How do you grip a protein surface where acids, bases and greasy side chains lie side by side along β-strands? Water already satisfies the polar groups, so a binder must repay each one it buries. That is our problem with the crossover junction endodeoxyribonuclease RusA from Pandoraea.

Here is the target: MKSLSLELPMPPSANRIWRNGAGRNYRSAEYMRFIRAVSVAVVAAGAPTFGDKRLEVHIRLHPATRARQDIDNRVKACLDALTHAGVMDDDSQVDVLVVDRGPVVKGGKSIVRLAVFDPAAEAVEYLMRG

And here is our 70-residue starting minibinder: MKKVELLIRKRGRLMFYDFEFEDGKLTPKHDPDIVYSLREYTKEEEEELEEEVEEIIKALEEKLKEEEEQ

Backbone model:
């Protein structure tokens, strides 16, 4: 696997990953729904994996509204979900992370693109779908 | 019609292209995404890179035409 592109739901913000109840922290329903949605998308893409390779990751966030939102507090959930889905082994293998804001999309979404990171090598890779 | 996503890493720049492939032709859906660029380019270097990218795109188009026939 050399590159992967996924259209995903909007990841939850970092403060919405955990929920406290009965004196314990546990993962929120919103976070768990996102984890499952990412796993479904990964399976639909053929269950690809990069194993332990060094990675570059581009996350484009399409907010649901024009309201100002931080772009950095959704990264954790996104990388967790990719790790959980088996796309990568651990988020520490990400050497380049680019996060940007795209146009507003009704309902919100994210586009996540991953590739093997080797800045000394040139690369030409393509994916065909349809 | 099929969707084709092309990644090019060349001379410190990472670029993504989104194409539609139909009737043996790649048609861009939008301008490429320049994900990162590790240095500035002169006008001459920009033109040179554009020419090289055009050659890469044409080669991909030809490859996809051949695969459709088989």
């Amino acid at each position: 696997m050399k590159s992967l592109s996924l259209e995903l739901p909007m990841p939850p913000s970092a403060n919405r990953i955990w929920r406290n109840g009965a004196g314990r922290n546990y993962r929120s329903a919103e976070y768990m729904r996102f984890i499952r949605a990412v796993s479904v998308a990964v399976v639909a893409a053929g269950a690809p994996t990069f194993g332990d390779k060094r990675l570059e990751v581009h996350i484009r966030l399409h907010p649901a509204t024009r309201a100002r939102q931080d772009i950095d507090n959704r990264v954790k959930a996104c990388l967790d979900a990719l790790t959980h889905a088996g796309v990568m082994d651990d988020d520490s293998q990400v050497d380049v992370l680019v996060v940007d804001r795209g146009p507003v999309v009704k309902g919100g979404k994210s586009i996540v693109r991953l590739a093997v990171f080797d800045p000394a090598a040139e690369a030409v890779e393509y994916l065909m779908r349809g | 019609m099929k969707k084709v996503e092309l990644l090019i890493r060349k001379r410190g720049r990472l670029m993504f292209y989104d194409f539609e492939f139909e009737d043996g032709k790649l048609t861009p859906k939008h301008d490429p995404d320049i994900v990162y660029s590790l240095r500035e380019y002169t006008k001459e270097e920009e033109e040179e890179l554009e020419e090289e990218v055009e050659e890469i795109i044409k080669a991909l188009e030809e490859k996809l035409k051949e695969e459709e026939e088989q």

Every structure and outcome here is computed, not measured. Each candidate is compared with the incumbent, the best design so far, and substitutions are always in the binder.

We begin with E5L/R9F/L14M, in the first two strands. The starting design has no reliable placement on RusA, so we can't say what its residues touch. Were the binder to take these on, the predicted result would be a loss of binding. The candidate's placement is uncertain too, so contacts offer no explanation.

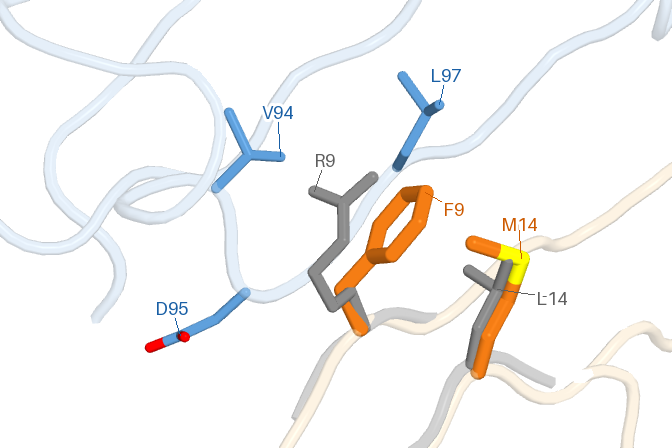
R9F and L14M near target V94, D95 and L97, with the old binder overlaid on the new pose, old side chains gray, new ones orange and target residues blue. Only one of the repeated predictions is pictured each time, with dashes for its possible hydrogen bonds; a bond that most other predictions lack is treated as absent in the text.

If we introduce K3Q/L7E/F21Y, in the same unplaced strands, we can expect roughly steady binding. No dependable pose emerges, and we keep the starting design.

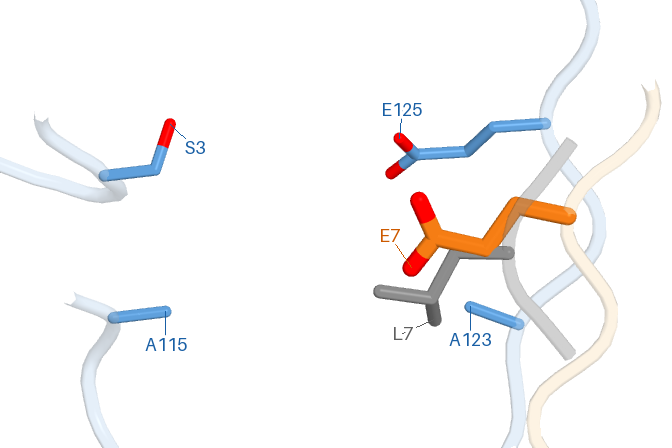
L7E near target S3, A115, A123 and E125.

E5V/R9F/V35L/L64K spans the first strand, a loop and the helix. It seems to diminish predicted affinity, again without interpretable contacts.

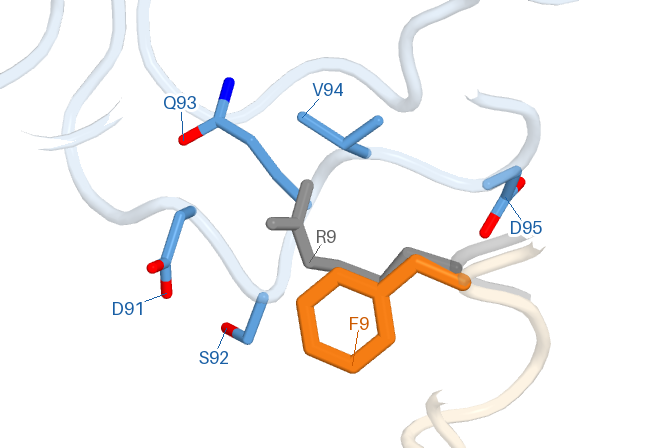
R9F near target D91, Q93 and D95, with the old binder overlaid.

R9Q/L60N puts amides in the first strand and the helix. I'd call it a predicted loser for binding the target, and its position remains unsettled.

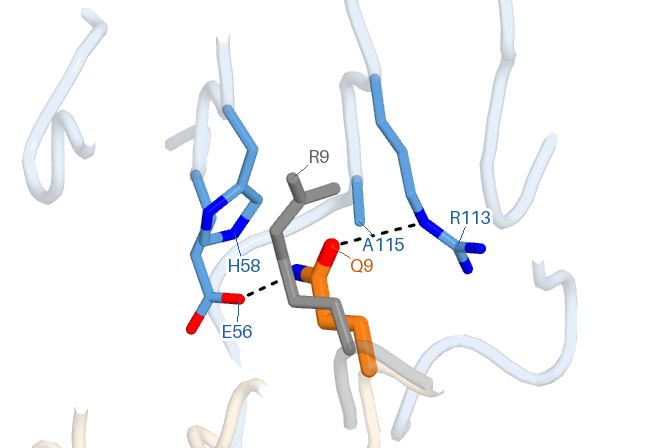
R9Q near target E56, H58 and R113, with the old binder overlaid.

R9E/F21V/E67Q alters both strands and the helix. Here's what it does: it lowers computed affinity, still with no trustworthy pose. Every candidate replacing binder R9 has lost, though none changes it alone.

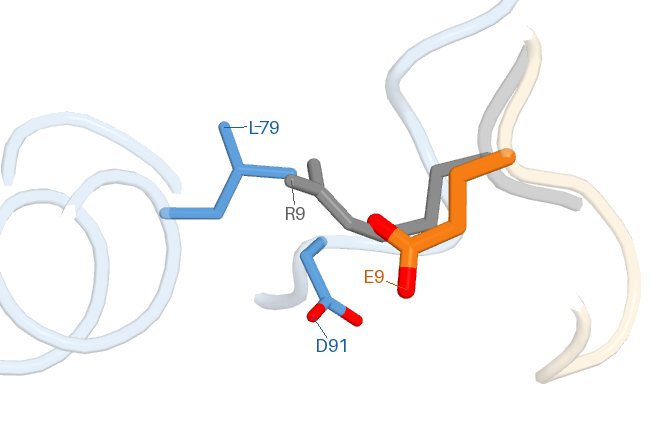
R9E near target L79 and D91, with the old binder overlaid.

Were the binder to take on E5R/L6A, neighbours in the first strand, we would expect weaker binding. With neither design securely docked, I can't say why.

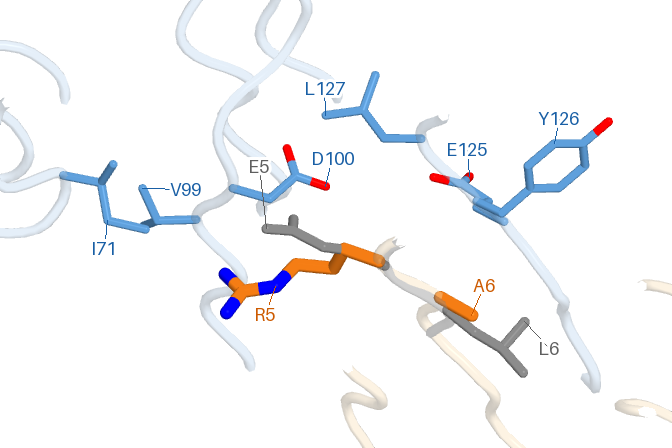
E5R/L6A near target E125, Y126 and L127, with the old binder overlaid.

L7W/D18E changes one residue in each strand, neither with known contacts. If we introduce it, what we see is far tighter predicted binding, and a new incumbent.

Now we have an interface. Binder W7 rests against target R113 and makes a backbone hydrogen bond with E125. Binder E18 forms a salt bridge with target R60, hydrogen-bonds to H62 and touches I111. Plausibly, the broad indole gives arginine a face to lie on, while the longer acid reaches its partner. We can't divide the credit.

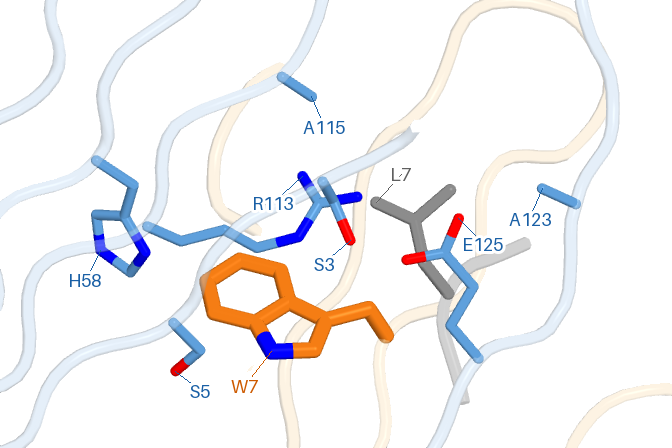
L7W among target S5, H58, R113 and E125.

Next is E20D/D31P/L38A. Binder E20, in the second strand, has no steady partner; in the loops, D31 grazes target R101 to P103 and L38 leans on P119. The combination seems to diminish predicted affinity sharply, and the pose becomes unreliable. Alanine may cover P119 poorly, but the other changes could contribute.

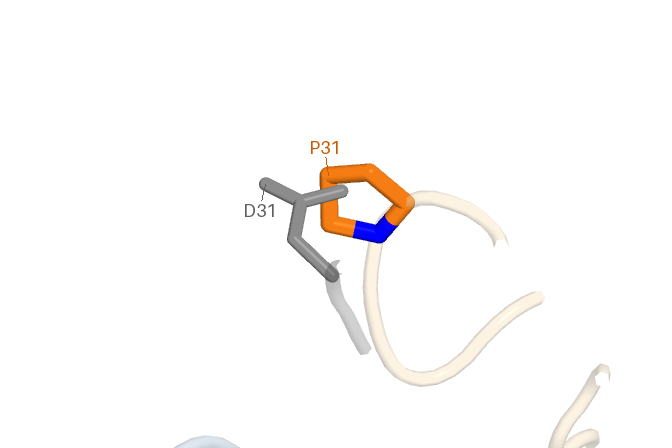
D31P, with the candidate overlaid on the incumbent's pose.

In L6N/K29L, the strand's L6 brushes target V124 to Y126, and the loop's K29 brushes P103. I'd call this a heavy loser for predicted binding. No convincing pose survives. Asparagine is a poor strand former, so it may unsettle the strand that meets the target.

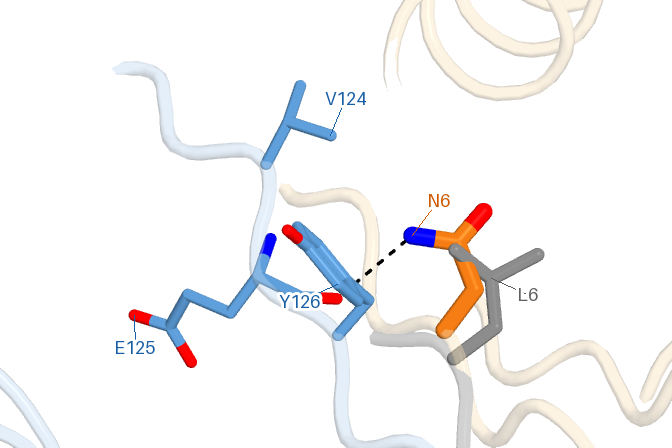
L6N beside target V124, E125 and Y126.

Consider I8V/K10R, in the first strand. Binder I8 lightly touches target A123 and V124, while K10 pairs with E122. Here's what it does: it greatly lowers modelled affinity.

R10 keeps the salt bridge, and V8 grazes only A123. Binder R11 loses its hydrogen bond to the E122 backbone and F16 leaves target I111, while binder D33 and L38 pick up target R60 and F117. That suggests a shifted fit, but hardly explains so large a loss.

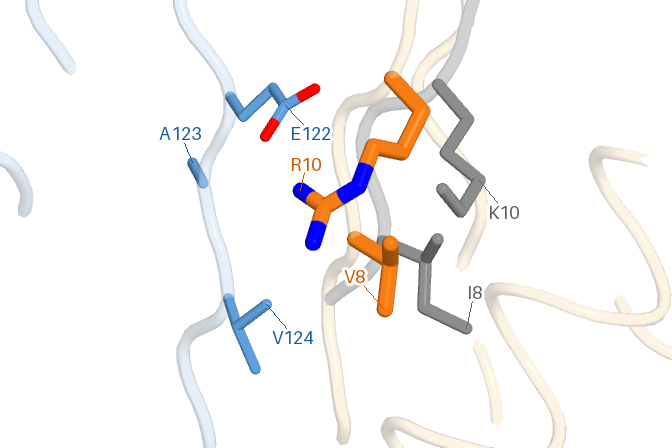
I8V/K10R beside target E122, A123 and V124.

In the loops, binder R11 bonds to the backbone of target E122, and L38 sits against P119. Were the binder to take on R11K/L38F, the result would be a large predicted loss of binding. The placement turns uncertain; perhaps lysine misses that bond, or the ring crowds P119.

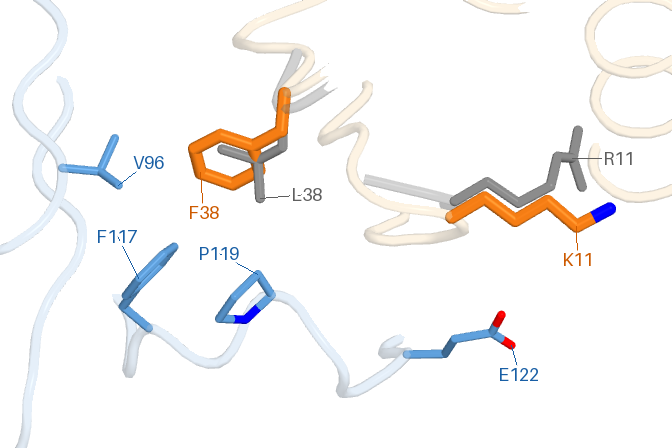
R11K/L38F near target V96, F117, P119 and E122.

Now take E5D/D33P/L38V. Binder E5, in the first strand, bonds with target S5, R129 and the L127 backbone, but lies near the like charge of target E7. In the loops, D33 has no steady partner and L38 meets P119. If we introduce all three, we see tighter predicted binding, so they carry forward.

D5 keeps the L127 bond and R129 salt bridge, gives up S5 and escapes E7. P33 grazes target R60, V38 still covers P119, and binder W7 gains a hydrogen bond to H58. The shorter acid may preserve attraction while easing repulsion, though it isn't tested alone.

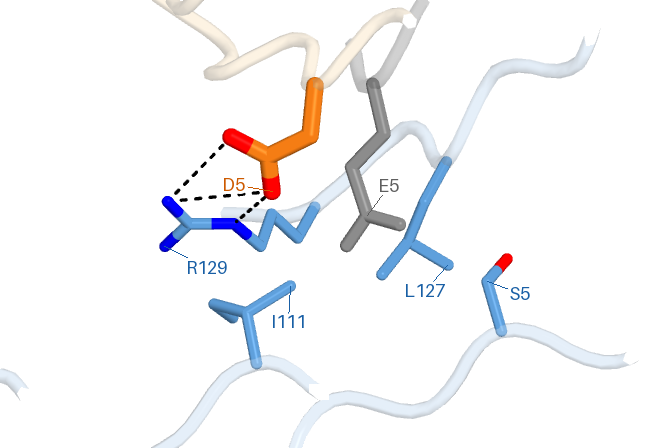
E5D among target S5, I111, L127 and R129.

With V35L/T42S/E52H, the loop's V35 nestles against target H58 and V98, while loop T42 and helix E52 have no lasting contacts. This set seems to diminish computed affinity severely. No reliable pose remains to tell us which change is responsible.

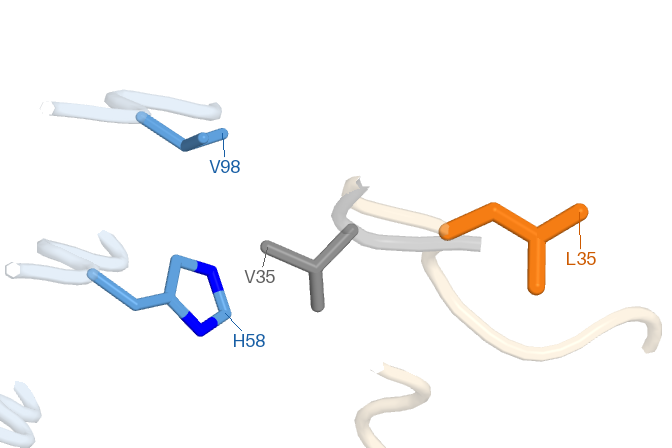
V35L near target H58 and V98, overlaid on the incumbent's pose.

K3E/K29V/V35L/T42S repeats two of those substitutions. Binder K3, in the first strand, lies against target R129, their backbones hydrogen-bonded; loop K29 now has no steady partner. I'd call this a predicted winner for binding, and it becomes the incumbent.

E3 and L35 keep their predecessors' contacts, V29 skims target P103, and S42 stays unengaged. An acid beside R129 plausibly suits it better than a base. V35L/T42S is tolerated here, which casts suspicion on E52H in the previous candidate, without proving it.

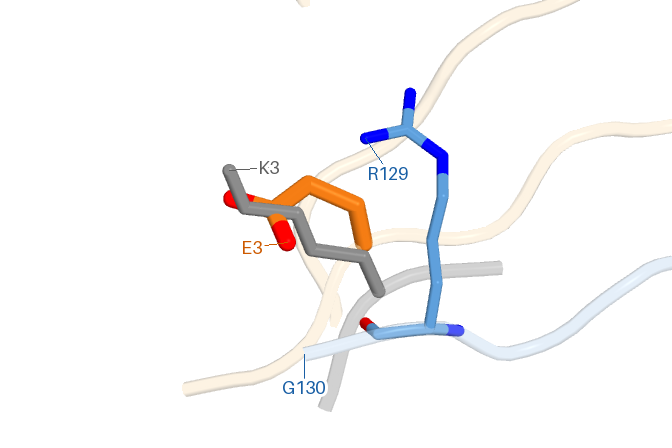
K3E beside target R129 and G130.

In F16S/D31P/S37N, the second strand's F16 presses on target H58 and R60, while the two loop residues lack steady contacts. Here's what it does to this binder: it raises predicted affinity, and we keep all three.

S16 hydrogen-bonds to target R60, binder H30 reaches the R101 backbone, and W7 adds packing with L127. P31 and N37 remain unengaged. A small hydroxyl may suit this polar patch better than a ring, although the loops could matter too. Notice that D31P has now appeared in both a loser and a winner.

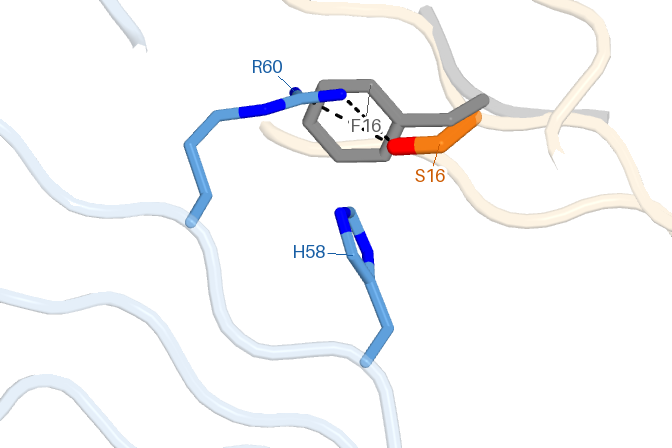
F16S beside target H58 and R60.

E3L/L14V/E18N alters both strands. Binder E3 now has a salt bridge to target R129, L14 grazes E56 and R113, and E18 bridges to R60 and R129. Were the binder to take these on, the result would be a steep predicted loss of binding. The pose is no longer dependable, probably because two acids facing arginines disappear together.

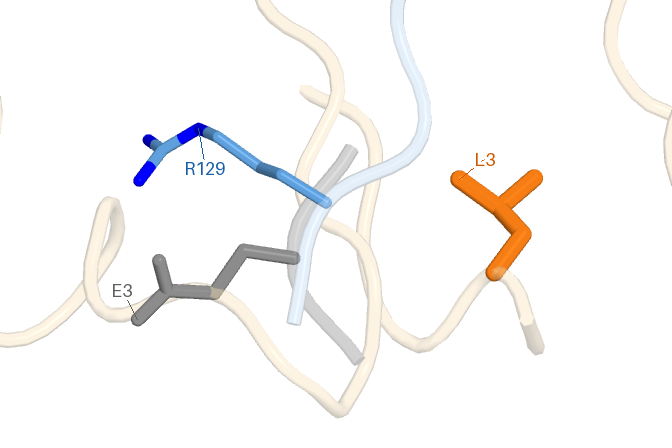
E3L beside target R129, overlaid on the incumbent's pose.

The best design therefore carries K3E/E5D/L7W/F16S/D18E/K29V/D31P/D33P/V35L/S37N/L38V/T42S. It has a confidently modelled interface and is predicted to bind far better than the start.

Here is its sequence: MKEVDLWIRKRGRLMSYEFEFEDGKLTPVHPPPILYNVREYSKEEEEELEEEVEEIIKALEEKLKEEEEQ

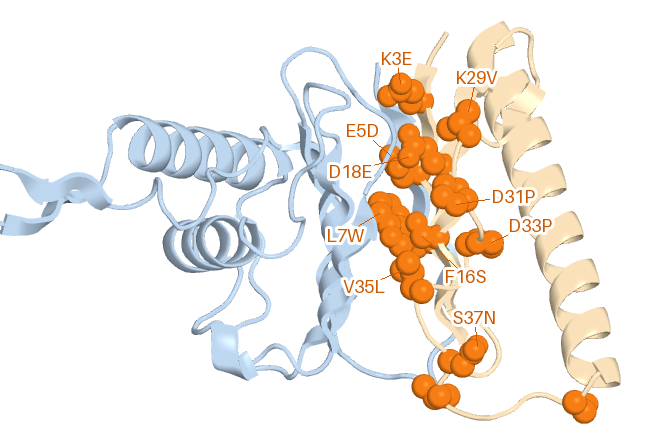
The final complex, with the target pale blue, the binder pale orange and substituted side chains as orange spheres.

So what does this target want? The predictions favor a first strand that pairs backbone to backbone, binder positions 3, 5, 7 and 9 meeting target R129, L127, E125 and A123. They favor a broad aromatic at 7, against target I111, R113 and L127, and complementary charges around it: binder acids at 3, 5 and 18 for target R129, with 18 also serving R60, and bases at 9 and 10 for E56 and E122. A small hydrogen-bonding residue at 16 also suits R60.

Hydrophobic packing completes the modelled interface. Binder L35 covers target H58 and V98, Y36 meets V96, and V38 meets P119, while binder V4 and the helix's I56, L60 and L64 lie over target V124, Y126 and M128.

As for what to avoid, remember that every candidate changes several residues at once. With that caution, the predictions disfavor neutralizing the acids at 3 and 18, disturbing the first strand at 6, 8 and 10, even conservatively, and straying from a medium-sized aliphatic side chain at 38.